# Shaping a minibinder for a DUF6314 protein

The starting design is a 67-residue minibinder that sits strand to strand against its target, a DUF6314 domain-containing protein from Rhodobacterales.

Starting design: MEKLILVIDPGMVITYDRDGDPDDRVTLYVDRDEDGDVVITDEDGEELERIPAEDASPFMFVEVEVR

Target: MAATPVNLDLWSFEGRWQLTRVVENAVGPNMTLSGTATFSRHEDGLMLVEEGTLEVAGQPPMQGSQRYIWRPDGDQIATFFADGRDFFRFRPDGEIAAAHWCSPDQYDVVMDFTHWPEWRATWTVKGPRKDYVMRSHYRRA

Predicted structure:
Amino acid sequence: MAATPVNLDLWSFEGRWQLTRVVENAVGPNMTLSGTATFSRHEDGLMLVEEGTLEVAGQPPMQGSQRYIWRPDGDQIATFFADGRDFFRFRPDGEIAAAHWCSPDQYDVVMDFTHWPEWRATWTVKGPRKDYVMRSHYRRA
Amino acid sequence: MEKLILVIDPGMVITYDRDGDPDDRVTLYVDRDEDGDVVITDEDGEELERIPAEDASPFMFVEVEVR
């Protein structure tokens, strides 16, 4: 059954995911994360908690966690940082592109839902002192 | 003193074993204050680093000195 190319919405994300993330940095260190992403009911949407082992060469392994809020917005999903500030919006359908401008830096994301329940997000970040790609891969836990 | 390079967003909590010692664990907190600055603090509440609001962005790489 190929349910993932059709009819995904915010609630399709609810639950626990295995998360791997790789940051390829042109002007600083690379980083990897291995852990989990958990979407749980929170107010009118979902709270996303990403947590796991962070590795940067030359440093001890670190454990990190971070939170985002995802809310329904018509046929889109609106995302927010933990403190409520806007992040980006997207429709969870096929392969999509979205952007976030945070002067002087440009944040572009490509998200791919075509292999649901596996999905990916690739951020490209460019600015005067930033030049990196962050690739995240989610699989059901 | 340790210098760490972190990828941070407000709301993150980071822990690690100082010098690889599982009995000497460090916790760092990343928060945004009322002015929009991103502030990194330790377990004792000591401010270790502050990124002004106009420089704060998603997925920041920040060098932090930890004692």

The binder's second strand forms backbone hydrogen bonds with target Q63 and S65, while its first lies against target P29, M31 and M62. Binder P58, F59 and F61 meet a largely aromatic surface.

All structures, and all verdicts on whether binding rises, falls or holds, are computed rather than measured. Each mutant carries replacements in the template, the best binder so far.

## 1. D31→E

Binder D31, on the third strand, has no lasting target contact. Is D31→E predicted to improve on the template?

Result: No, roughly equal, so the template stays. E31 also lacks a steady partner, which probably explains the tie, although binder S57 gains a hydrogen bond to target D105.

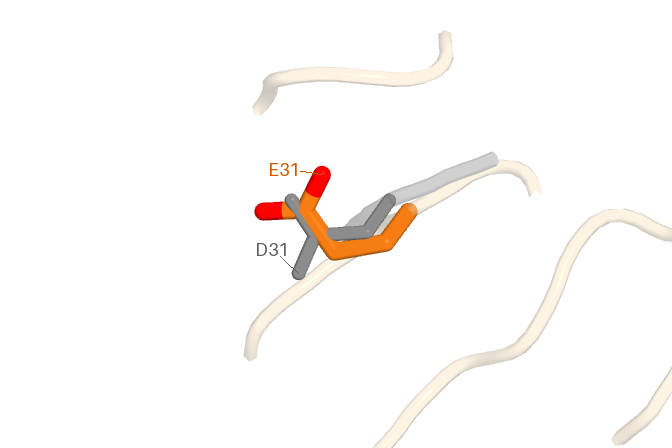
D31→E, with the old side chain gray and the new orange; target residues, blue in close-ups, are too distant to appear here. In every panel, a dashed line is a polar contact in that particular model; the description keeps to bonds found in a majority of the models.

## 2. M12→L

Binder M12, on the second strand, rests against target Q66. Is M12→L expected to help, hurt or be neutral?

Result: It helps greatly, and this mutant becomes the template. L12 still meets target Q66, so the contacts leave the gain unexplained. The less flexible leucine may steady the strand.

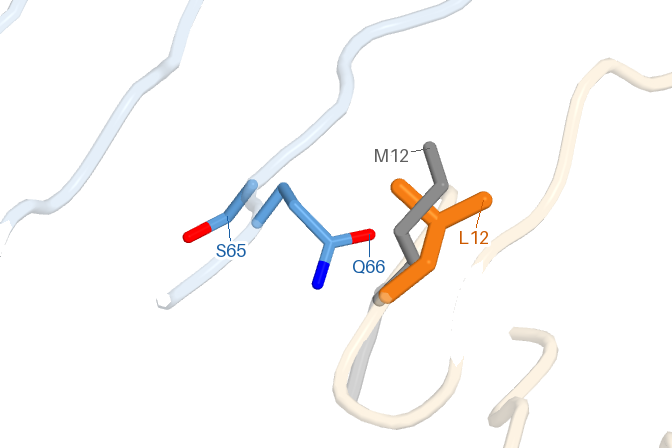
M12→L beside target S65 and Q66.

## 3. P58→M

Binder P58 nestles among target F81, F87, H100, C102 and Y107. Is predicted binding preserved, improved or reduced following P58→M?

Result: Sharply reduced. M58 keeps most partners and adds a backbone hydrogen bond to target K130, but loses target C102. Proline's rigid ring probably shapes this loop as methionine cannot.

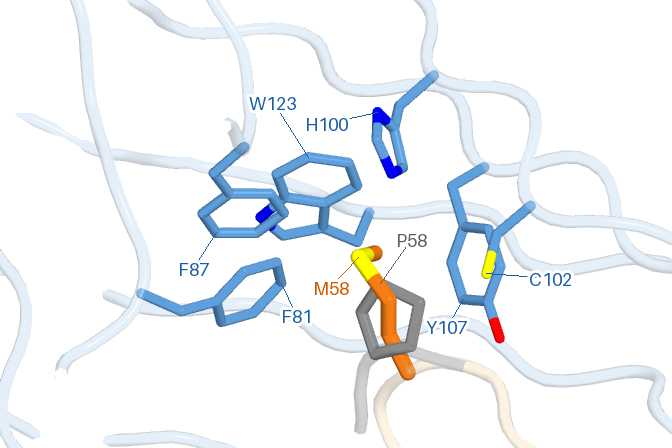
P58→M among target F81, F87, H100, C102 and Y107.

## 4. V7→A + D9→Y + F61→I

Binder V7 touches target M31, D9 hydrogen-bonds to target Y68 and touches F81, and F61 covers target V23, N25, P29 and Y132. How would you characterise these replacements' effect?

Result: Unfavourable, as predicted binding suffers badly. No reliable bound arrangement emerges. Shrinking two hydrophobic side chains and removing the aspartate could each contribute.

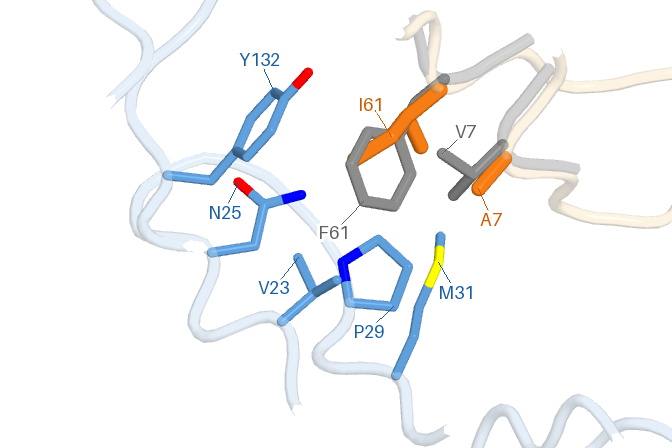
F61→I and V7→A near target V23, P29, M31 and Y132.

## 5. V13→T + T15→S + F59→M

Binder V13 and T15 pair with the backbone of target S65 and Q63, while F59 contacts target F87, Y107, W123, Y132 and M134. Is this mutant a predicted improvement?

Result: Yes, and it becomes the template. The strand pairing survives, and M59 lies against target Y107, W123 and M134, retaining the backbone hydrogen bond to Y132. Binder Y16 now reaches target P60, and binder R25 bonds to target Q63. No single replacement can be credited.

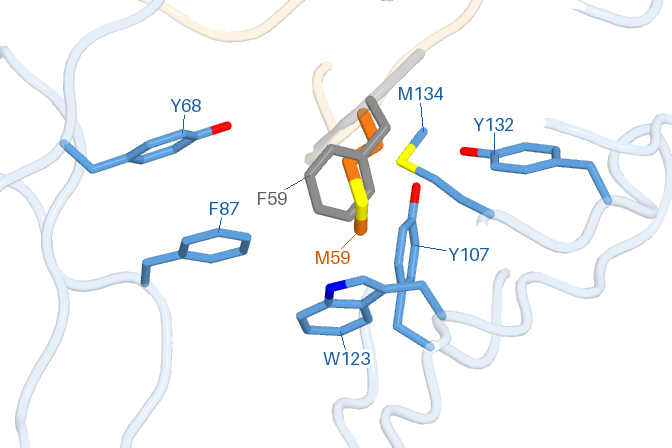
F59→M among target F87, Y107, W123, Y132 and M134.

## 6. K3→R + I5→T + F61→W

Binder K3 grazes target Q59, I5 touches target P29 and bonds through its backbone to Q59, and F61 covers target V23, N25, P29 and Y132. Do these replacements help, hurt or do neither?

Result: Neutral in the prediction, so none is kept. T5 preserves its position's contacts, R3 has no steady partner, W61 loses only target N25, and binder V7 leaves target M31. Another aromatic ring seems acceptable at 61.

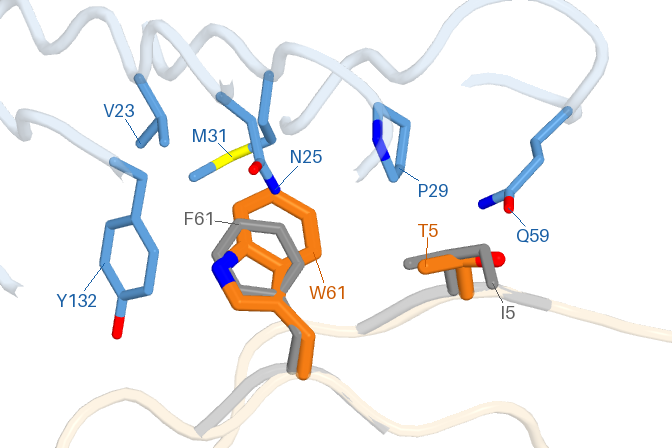
F61→W and I5→T near target V23, P29, Q59 and Y132.

## 7. S15→Q + R32→L + M60→W

Binder S15 pairs with target Q63, R32 forms a salt bridge with target D83 beside R85, and M60 brushes target Y132. Is modelled binding preserved, improved or reduced?

Result: Greatly reduced, with no dependable placement on the target. Leucine cannot form the salt bridge and tryptophan may crowd the interface, but the causes are not separated.

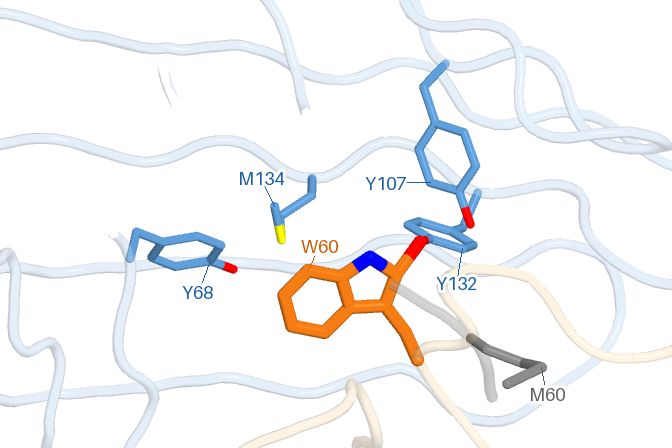
M60→W near target Y68, Y107, Y132 and M134.

## 8. K3→R + S57→T + F61→W

Binder K3 skims target Q59, S57 hydrogen-bonds to target Y107 and K130, and F61 occupies the patch around target V23. What is the expected effect?

Result: Neutral, and the template stands. T57 keeps those bonds, presumably through its hydroxyl, and adds target C102 and D105. Losses elsewhere, including binder D9's bond to target Y68, may offset this.

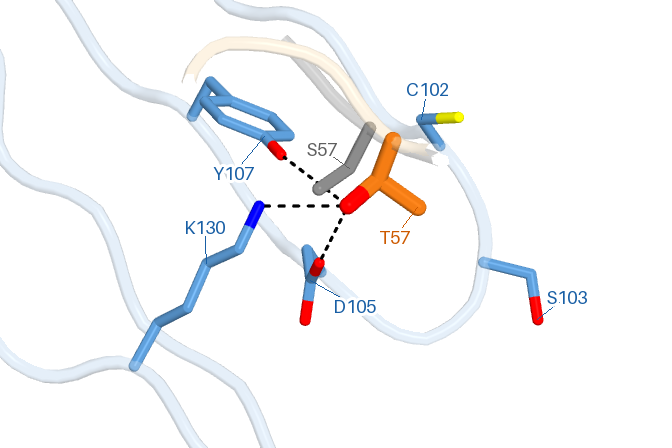
S57→T beside target C102, D105, Y107 and K130.

## 9. M59→A

Binder M59 lies against target Y107, W123 and M134. Is M59→A predicted to beat the template?

Result: No, a step backward. A59 keeps the backbone bond to target Y132 but loses the packing. This pocket apparently needs nonpolar bulk, which both methionine and phenylalanine supply.

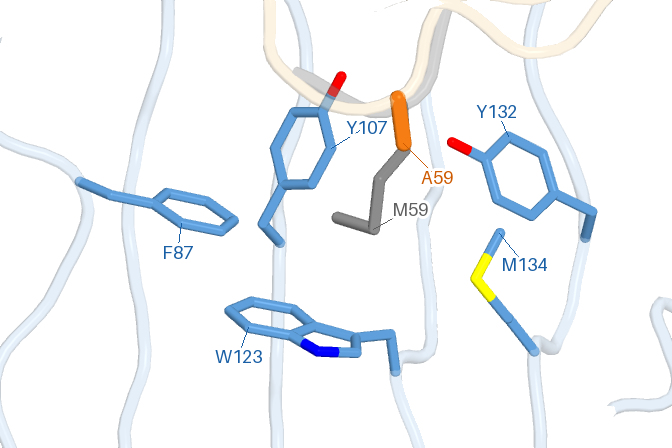
M59→A among target Y107, W123, Y132 and M134.

## 10. K3→I + I14→K + F61→S

Binder K3 grazes target Q59, I14 presses on target M62, and F61 spans target V23, N25, P29 and Y132. Would you rate this mutant helpful, harmful or neutral?

Result: Very harmful to predicted binding, and the binder finds no convincing position. A charge at 14 and a small polar group at 61 probably suit these greasy surfaces poorly.

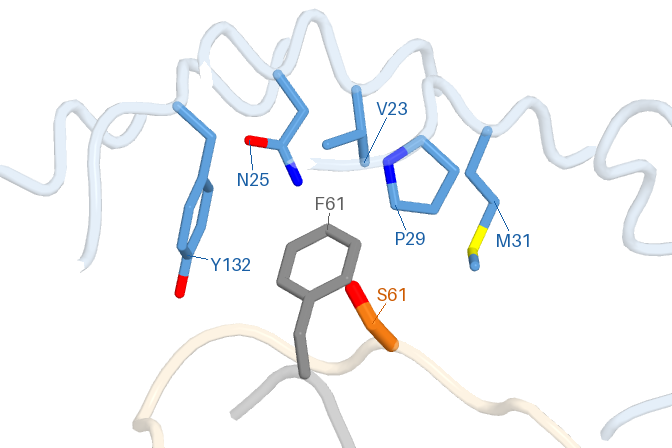
F61→S, laid onto the template's pose, near target V23, P29 and Y132.

## 11. L4→Y + P10→K + F61→M

Binder L4 touches target Q59, P10's backbone bonds to target Q66, and F61 covers the target's V23 patch. Is computed binding preserved, improved or reduced?

Result: Much reduced. M61 trades its patch for target M31, and K10 adds target D83. Y4 takes over binder I5's contacts, while binder L6 moves from target M62 to M31, suggesting that the first strand has slipped.

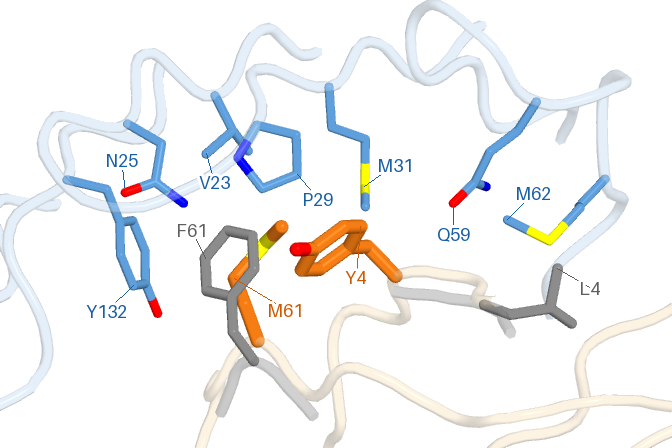
F61→M and L4→Y near target P29, M31, Q59 and M62.

## 12. I5→T + D31→E + F61→W

Binder I5 meets target P29 and Q59, D31 has no steady partner, and F61 sits on the target's V23 patch. How would you describe the effect?

Result: Neutral, with predicted binding about level and the template unchanged. T5 and W61 behave as in mutant 6, and E31 merely brushes target R67. These replacements again appear tolerated.

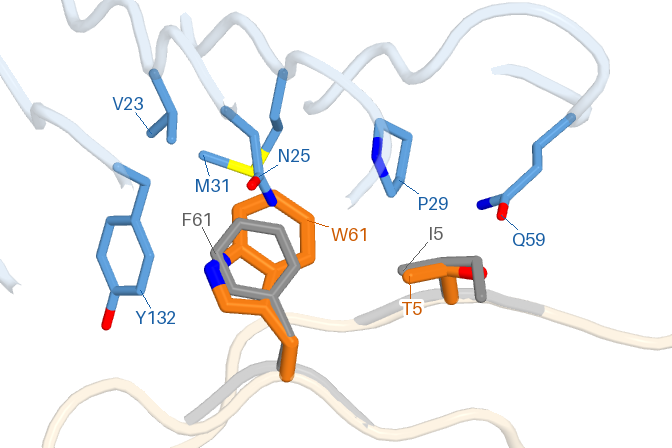
F61→W and I5→T near target V23, P29, Q59 and Y132.

## 13. K3→R + I5→L + D9→Y

Binder K3 skims target Q59, I5 meets target P29 and Q59, and D9 engages target Y68 and F81. Is this mutant predicted to be an improvement?

Result: No, a large step backward. R3 and L5 retain the old contacts, but Y9 exchanges its partners for target Q66. D9→Y, shared with mutant 4, is the likeliest cause, though it is not tested alone.

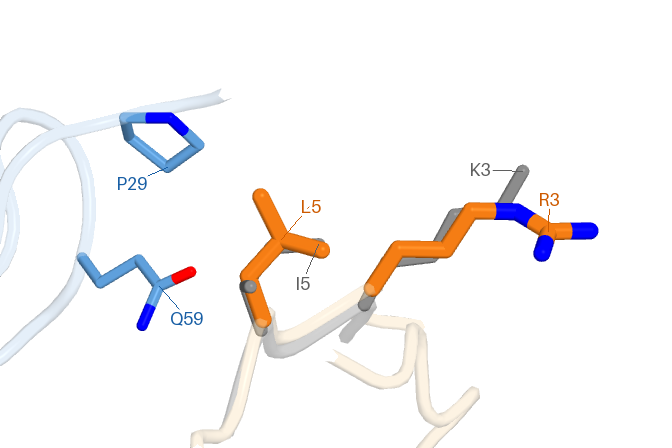
I5→L and K3→R beside target P29 and Q59.

## 14. E2→T + I5→T + V7→L

On the binder's first strand, E2 has no lasting contact, I5 meets target P29 and Q59, and V7 touches target M31. Are these replacements expected to help, hurt or be neutral?

Result: They help, giving a new template. All three positions keep their contact pattern, and binder F61 loses target P29, so the gain has no clear explanation. The longer leucine may fit target M31 more snugly.

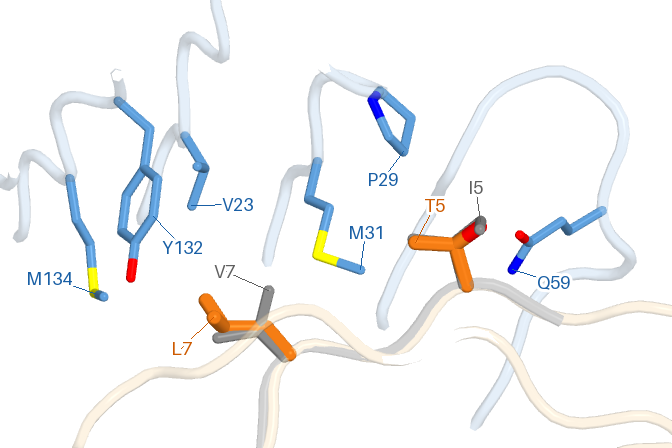
I5→T and V7→L near target P29, M31 and Q59.

## 15. G11→W + L12→Q + R32→N

Binder G11 lightly touches target S65, Q66, R67 and A82, L12 rests on target Q66, and R32 bridges to target D83. Is predicted binding preserved, improved or reduced?

Result: Strongly reduced. W11 presses on target A82 and D83, Q12 stays on target Q66, and N32 loses the salt bridge. Binder D9 leaves target F81 and binder P10 loses its bond to target Q66, perhaps because tryptophan distorts their loop.

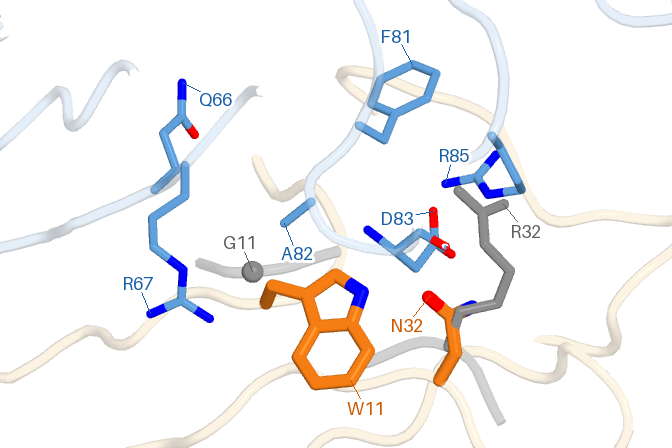
G11→W and R32→N near target Q66, A82, D83 and R85.

## 16. L4→A + L6→Q + R32→H

Binder L4 touches target Q59, P60 and M62, L6 also meets target M62, and R32 engages target D83 and R85. How would you characterise the effect?

Result: Unfavourable, as predicted binding suffers heavily and no trustworthy complex emerges. Losing hydrophobic cover for target M62, along with the arginine's charge, is a plausible reason.

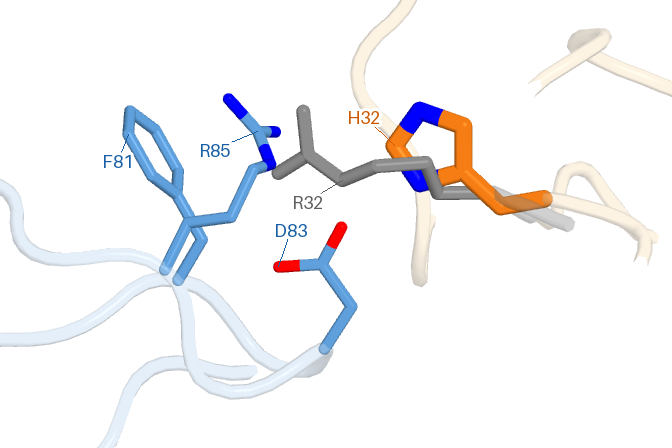
R32→H near target F81, D83 and R85.

## What the target wants

The best design is mutant 14, predicted to bind far better than the start. It carries E2→T + I5→T + V7→L + M12→L + V13→T + T15→S + F59→M.

Final design: MTKLTLLIDPGLTISYDRDGDPDDRVTLYVDRDEDGDVVITDEDGEELERIPAEDASPMMFVEVEVR

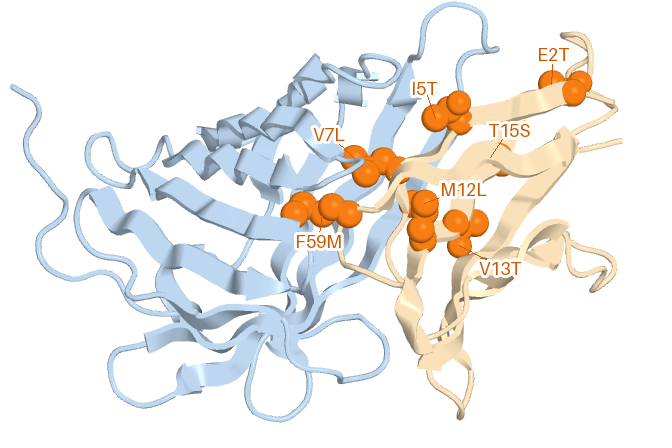
The final complex, target pale blue and binder pale orange, with side chains that differ from the start as orange spheres.

The predictions favour backbone pairing through binder positions 13 and 15, with leucine at 12. In the binder's loop they favour a hydroxyl at 57, proline at 58 and a sizeable nonpolar side chain at 59.

Less directly, combined replacements support hydrophobic binder residues at 4, 6 and 14 around target M62, leucine at 7 against target M31, and an aromatic ring at 61. They also support keeping binder D9 for target Y68 and binder R32 for target D83.

Binder positions 3, 5 and 31 appear to tolerate modest changes. The predictions argue against methionine at 58, trimming 59, adding bulk at 9 or 11, and putting polar side chains on target M62.